The starting design was a 70-residue minibinder directed against an alphaproteobacterial protein annotated as an aspartyl-tRNA synthetase. Its opening loop lay along a strand of the target, its first helix crossed the neighbouring surface, and its second helix reached a target loop. All structures and binding effects described here are computed predictions, not measurements.

Target sequence: MADRPAGSVARFLAQACAVFVWLAATVPEPASAQADAEQSESGGGGPSGLPLPRFASLRTEPVNLRTGPGVRYPIDWVYQRRTMPVEIVAEFDTWRRVRDPDGDEGWVHQSMLSGRRTAVVRGDAHAIRRAADEISPLVATVEPGVIVSVQRCPNAAEYCRVEIDDYQGWIRRDVLWGLLPGEAID

Starting binder sequence: MKENSPYGTGKPKNEELIKSFLKEFASIIEDELEKGISPEDLQKKIEKFVEDNKPELEEFLKRFKKVLEE

Co-folded model of the target and the binder:
């Protein structure tokens, strides 16, 4: 396609070529199919040993959302939003079943996730303020759909301390998606 | 499945498929290397990946070849 920038196409093609050349050069000729099925273990307590459900975030973009825990399962969706919060609701081997802010679910490889906590602002535009109250001076206004980094949510508090760009401050907990009910962070 | 979302897109088109596939595969390989996978076991995982995803890889190569020809 001549309608794409030459630099972008060249970089993309170079990366694709390097991966495939490396794979082709290192893979011996297949002699026979192996029926080495992964030793599957179903369960909510999963191989990570971490609690379920729990929130995480996308480490990068793009991120494939697959119909099952493995590369053999079809891609249903592709996330294009680095740092988007997701709720991990199940684990299988190196795969995590996630729920996104729209309520859709699917499977993502653990390497595409980060333990960094983020949240999405929901509803209307909301204020981030210097202190955890409604009268403190405004630091910024964030629109719905904005992703903020969650720095601290005191136990049972109505506000969380968040960061976006170079702004830090307090925002109401009840306008964020990315927190378990009553969850304390830090 | 949603078509229009601020968080992403549906099933990927040619270039998106290439990018997302390569990103995921590289990330999986790096994760295995960090866990200390042996070269022999890594080779077996790559072979299994190729076999398990044969239709997708054939489609990927077809789309990749089309991009190279343009």
């Amino acid at each position: 396609m001549a309608d794409r920038p030459a630099g972008s196409v060249a970089r993309f093609l170079a990366q694709a070529c390097a991966v495939f050349v490396w794979l082709a050069a290192t893979v011996p000729e297949p002699a026979s199919a192996q029926a080495d099925a992964e030793q599957s273990e179903s369960g909510g307590g999963g191989p990570s040993g971490l609690p379920l459900p729990r929130f995480a975030s996308l480490r990068t973009e793009p991120v494939n959302l697959r119909t099952g825990p493995g590369v053999r399962y079809p891609i249903d969706w592709v996330y294009q939003r680095r740092t988007m919060p997701v709720e991990i609701v199940a684990e299988f081997d190196t795969w995590r079943r996630v729920r996104d802010p729209d309520g859709d679910e699917g499977w993502v490889h653990q390497s595409m996730l980060s333990g960094r906590r983020t949240a999405v602002v929901r509803g209307d535009a909301h204020a981030i303020r210097r202190a955890a109250d409604e009268i403190s001076p405004l630091v910024a206004t964030v629109e719905p759909g904005v992703i903020v980094s969650v720095q601290r949510c005191p136990n049972a508090a109505e506000y969380c301390r968040v960061e976006i760009d170079d702004y830090q401050g307090w925002i109401r907990r009840d306008v964020l998606w990315g927190l378990l009910p009553g969850e304390a962070i830090d | 499945m949603k078509e229009n979302s601020p968080y992403g897109t549906g099933k990927p088109k040619n270039e998106e498929l290439i990018k997302s596939f390569l990103k995921e595969f590289a990330s999986i390989i790096e994760d295995e290397l960090e866990k200390g996978i042996s070269p022999e076991d890594l080779q077996k995982k790559i072979e299994k990946f190729v076999e398990d995803n044969k239709p997708e890889l054939e489609e990927f190569l077809k789309r990749f070849k089309k991009v190279l020809e343009e």

Binder Y7 and T9 made backbone hydrogen bonds to target Q80 and V78. In the first helix, E24 hydrogen-bonded to target N64 and formed a salt bridge with R66, while I28 rested against target W95 and H109. Each mutant was compared with the parent sequence, the best design up to that point.

The K2R, F25I, I28Y, K44N mutant showed far poorer predicted binding. In the parent, K2 had formed salt bridges with target D102 and D104, whereas F25 and K44 had no stable partners. Tyrosine may have crowded the site of I28, but the mutant could not be placed reliably on the target, leaving the cause open.

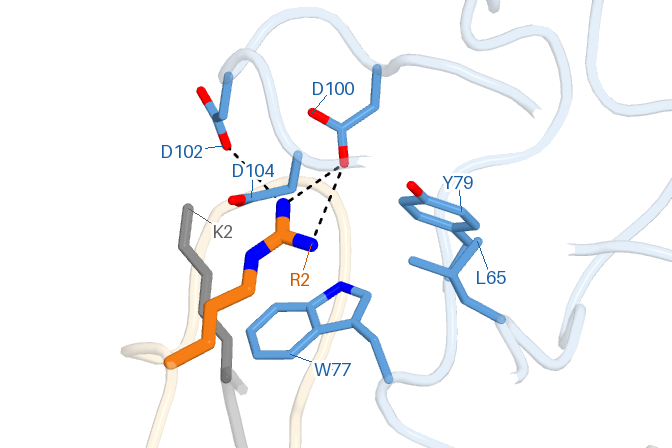
K2R near target W77, D102 and D104, with the old side chain gray, the new one orange and target residues blue. In every panel, a dashed line is a polar contact in that particular model; only those that persist from model to model count as bonds in the text.

Under P12V, I28V and L61I, the modelled interface became much weaker, and no dependable complex emerged. P12 had touched target V78, while L61 lay outside the interface. Valine is a carbon shorter than isoleucine and may have fallen short of target W95 and H109, although losing the rigid proline could also have mattered.

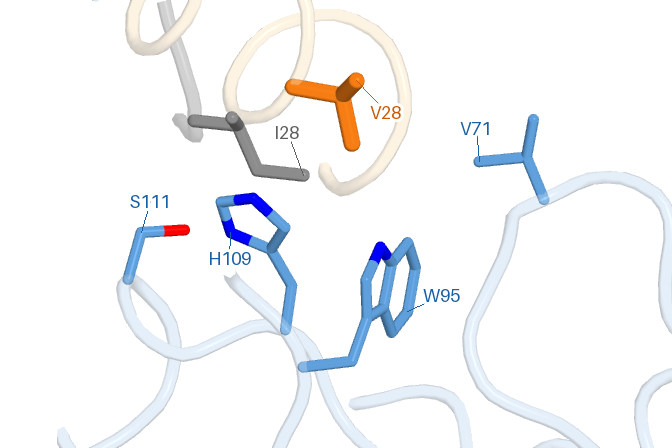
I28V beside target W95 and H109.

With P6V, E24D and E32D, predicted engagement faded sharply, and the binding mode was again uncertain. P6 and E32 had only grazed the target. Aspartate kept the charge of E24 on a shorter arm, which plausibly could not reach both target N64 and R66.

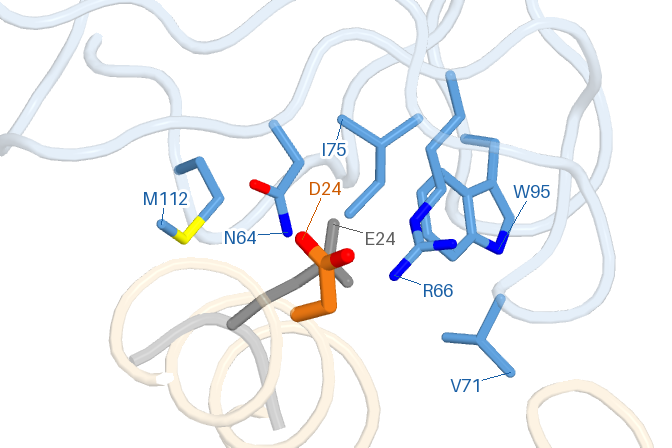
E24D near target N64 and R66, with the mutant laid onto the earlier pose.

The replacements K2R, F60N and L61T were about neutral for predicted affinity, and the parent was retained. In a shifted pose, R2 kept the salt bridge to target D104 but lost D102, while N60 and T61 found new contacts with target W22. Gains and losses may have cancelled. K2R was evidently tolerable in this company.

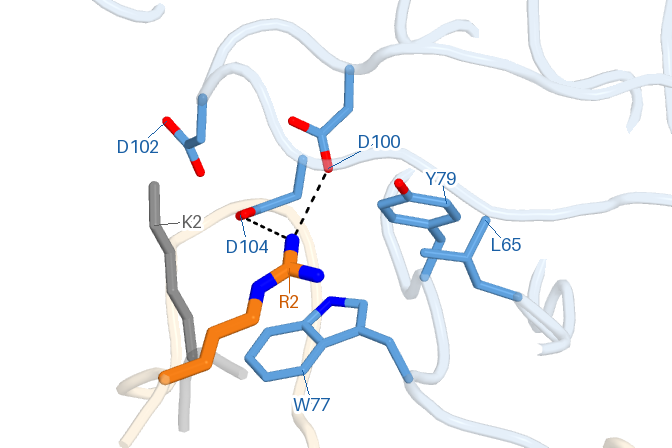
K2R beside target W77, D102 and D104.

Relative to the parent, E3L, E15W and D31S made a far poorer binder in the model, with no trustworthy pose. E3 and E15 had made little or no contact, but D31 had lain against target H109 and S111 and hydrogen-bonded to Q110. Serine may have been too small to cover that patch.

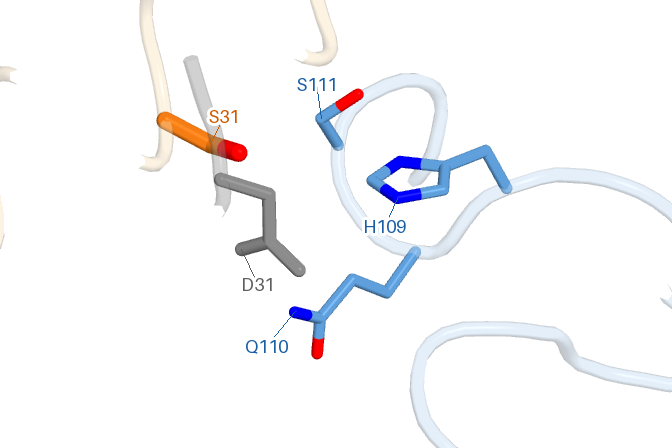
D31S beside target H109, Q110 and S111.

When K13S, E16I and K48E were introduced, predicted affinity rose, and this mutant became the parent sequence. I16 made a hydrophobic contact with target V78 that glutamate had not offered. K48E removed a positive charge from beside target R72, though E48 had no steady partner, and nor did S13. Added packing and relieved repulsion were both plausible contributors.

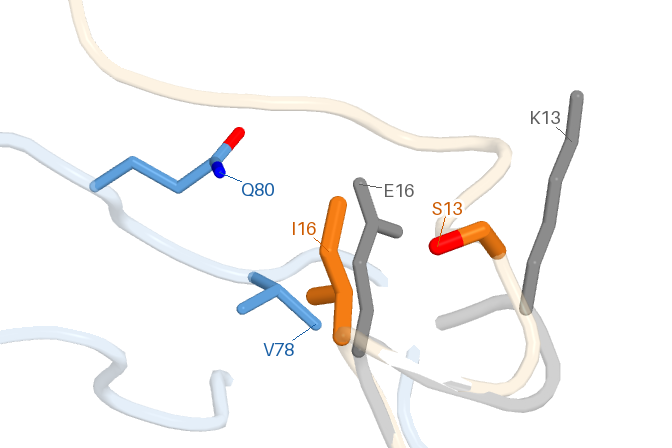
E16I and K13S with target V78 and Q80, the old binder laid onto the new pose.

The Y7W, D31F, D52F mutant showed essentially unchanged predicted binding and was set aside. W7 kept the tyrosine's contacts with target Y79, R81, M84 and P101, reached V120 and I147, and hydrogen-bonded to D102. F31 gave up the hydrogen bond to target Q110 but reached T94, and F52 met target V71 and R72. The pose moved, and the contacts did not explain why broader coverage brought no gain.

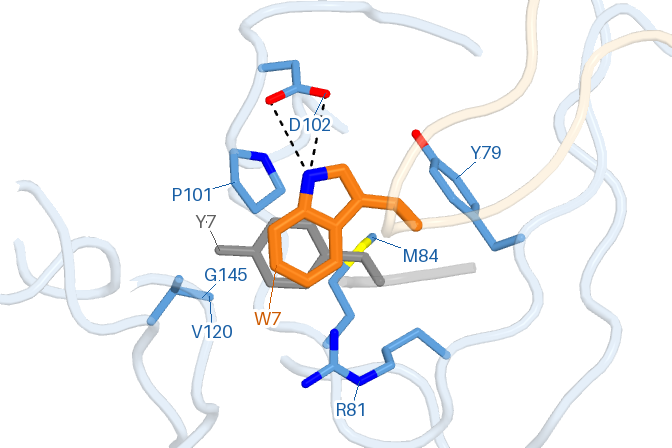
Y7W among target Y79, R81, M84, P101, D102 and V120.

Under Y7W, D31F and L57F, the modelled interface became stronger, and all three were carried forward. The larger ring of W7 again extended to target V120 and I147, while F31 lay against target Q110 and S111. F57 made no steady contact. This mutant differed from the previous one only at binder positions 52 and 57, so the benefit depended on that context, perhaps through packing within the binder.

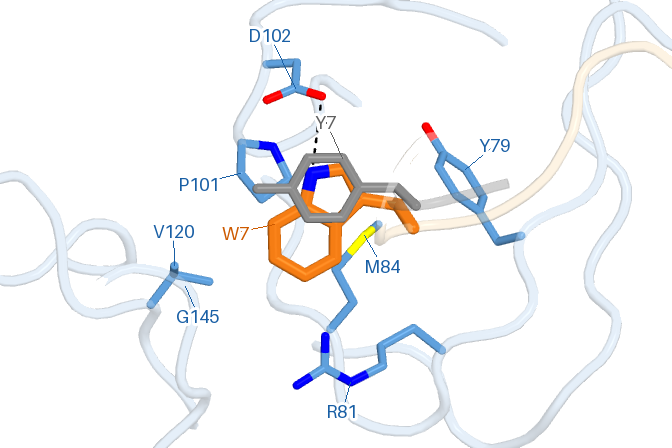
Y7W with target Y79, M84, P101, D102 and V120.

With G10Y, E24Y, E47M and V50S, predicted engagement faded, and the parent stood. Y10 gained contact with target D76 and W77, M47 merely brushed target T26, and S50 had no partner. Y24 settled against target V71 and H109, abandoning N64 and R66. An uncharged ring could not reproduce the salt bridge, a likely cost.

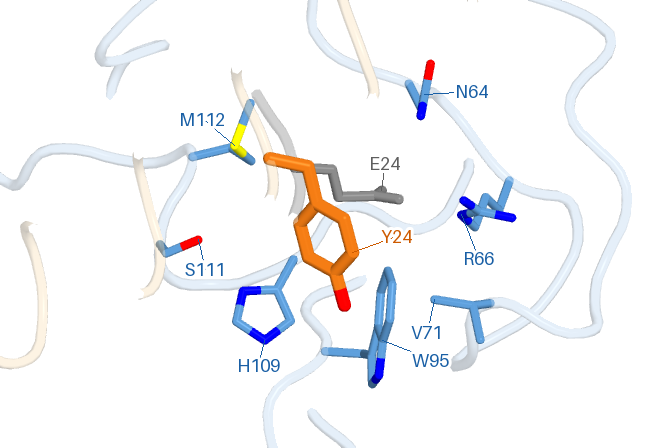
E24Y near target N64, R66, V71 and H109.

The replacements D52F, P55K and V67E reduced predicted affinity and were dropped. F52 again met target V71 and R72, but binder E56 lost touch with R72 as the pose shifted. Neither K55 nor E67 contacted the target, so any harm from them was presumably indirect, through the shape or stability of the third helix.

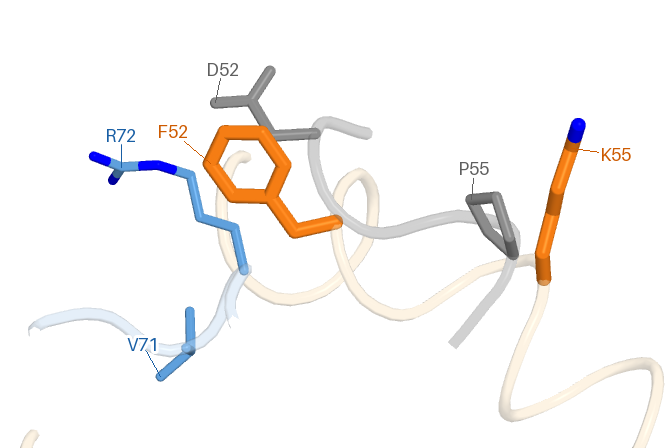
D52F and P55K with target V71 and R72, the old binder laid onto the new pose.

Relative to the parent, F21L, I29V and D52F made a roughly equivalent binder in the model, and none was adopted here. L21 reached target I75 and F52 lay against R72, while V29 stayed out of contact. Binder I16 and E56 lost their hold on target V78 and R72, respectively, possibly offsetting the gains.

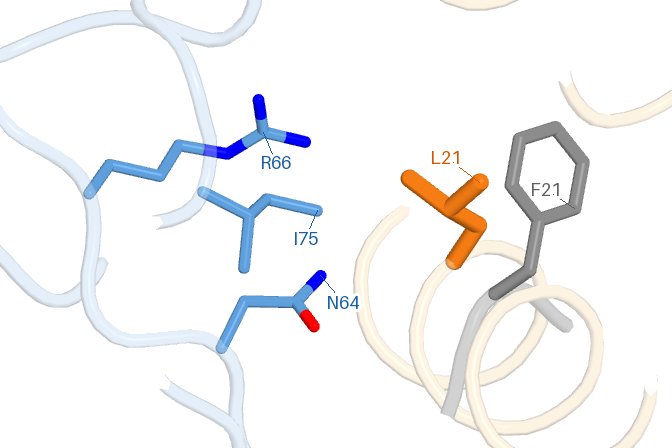
F21L near target N64, R66 and I75.

When P6R, E24S and A26Q were introduced, predicted affinity fell, and the parent was kept. R6 hydrogen-bonded to the backbone of target P144, and Q26 found no partner. S24 only skimmed target N64 and lost the salt bridge to R66. Shorter, aromatic and small polar replacements for E24 had now all accompanied losses, suggesting that both its length and its charge mattered.

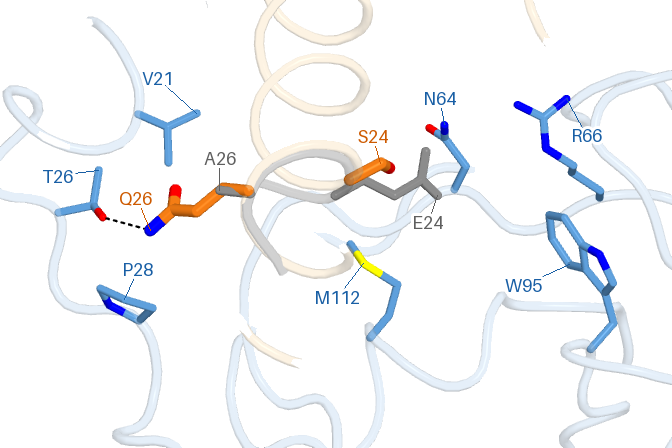
E24S and A26Q with target residues including N64, R66 and M112.

The I18A, F25L, A26S, D52F mutant showed better predicted binding and became the parent sequence. Only F52 among the new residues touched the target, lying against R72. The pose adjusted so that binder F31 gained target T94 and H109, and binder E48 gained V71. Since D52F had also appeared in neutral and poorer mutants, the gain probably depended on the accompanying replacements, which may have reseated the first helix.

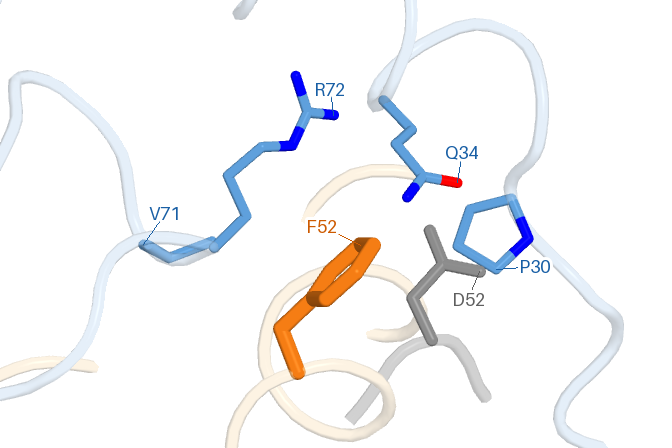
D52F beside target V71 and R72, with the old binder laid onto the new pose.

Under T9E, K23E and F52K, the modelled interface became much weaker, and the mutant was discarded. E9 kept the backbone bond to target V78 and added a hydrogen bond to Q80, and E23 still bonded to target T60. K52, however, replaced aromatic packing on target R72 with a like charge, and binder N53 lost its bond to target R66. Repulsion was a plausible cause, though not an isolated one.

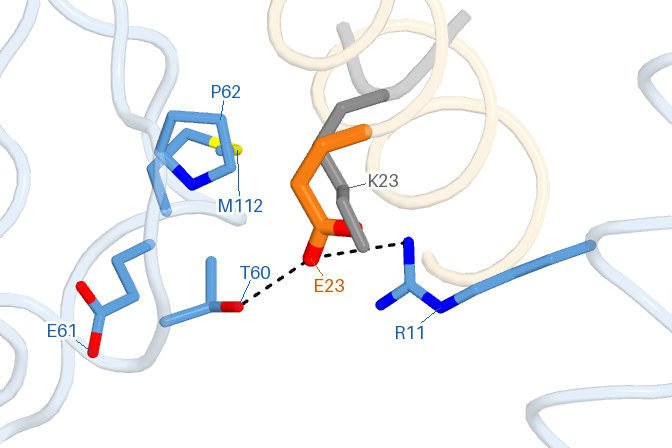
K23E near target T60, E61 and P62.

With K23F, E51R and F57L, predicted engagement faded, and the parent remained. F23 lay against target E61 and P62 but could not supply lysine's hydrogen bond to T60. R51 and L57 had no steady contacts, although L57 undid a replacement from an earlier improved mutant, so the loss may have been partly internal.

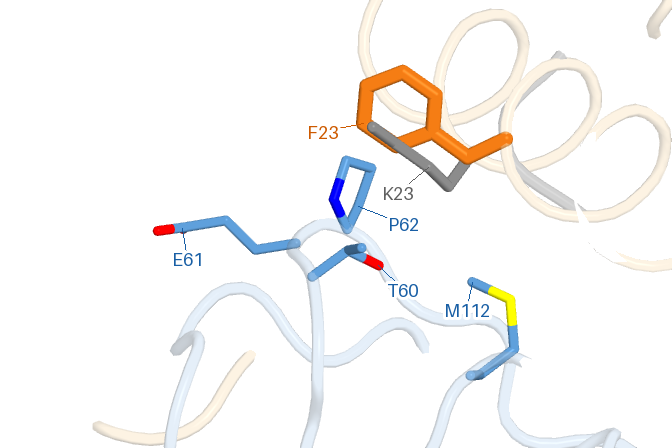
K23F beside target T60, E61 and P62, with the old binder laid onto the new pose.

The best design overall thus combined Y7W, K13S, E16I, I18A, F25L, A26S, D31F, K48E, D52F and L57F. Its predicted binding was far better than that of the start, and its interface was modelled with confidence.

Final binder sequence: MKENSPWGTGKPSNEILAKSFLKELSSIIEFELEKGISPEDLQKKIEEFVEFNKPEFEEFLKRFKKVLEE

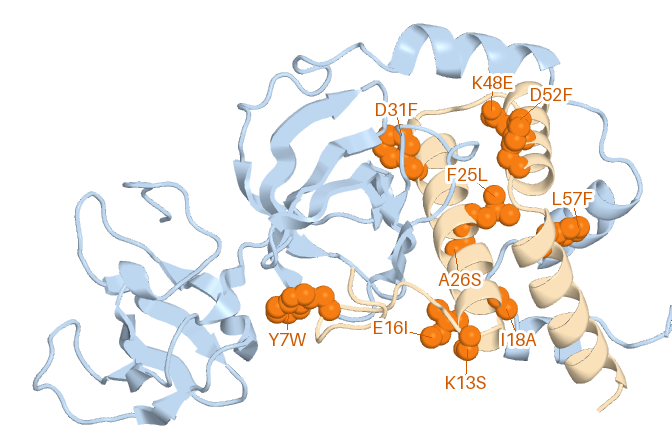
The final complex, with the target pale blue, the binder pale orange and the side chains that differ from the start as orange spheres.

With the caveat that replacements were never tested singly, the predictions favored a large aromatic residue at binder position 7, against target Y79, M84, P101, V120 and I147. Beside it, they favored backbone pairing with target V78 and Q80 and a hydrophobic residue at binder position 16. Along the first helix, they favored lysine at 23 for target T60, glutamate at 24 for N64 and R66, isoleucine at 28 for H109, and phenylalanine at 31 for T94 and H109 to S111. Target V71 and R72 were best served by binder E48, which formed a salt bridge with R72 in the final model, together with F49 and, in a suitable background, F52. The changes to avoid were positive charge near target R72, replacement of binder K23, E24 or I28, and a small side chain at binder position 31.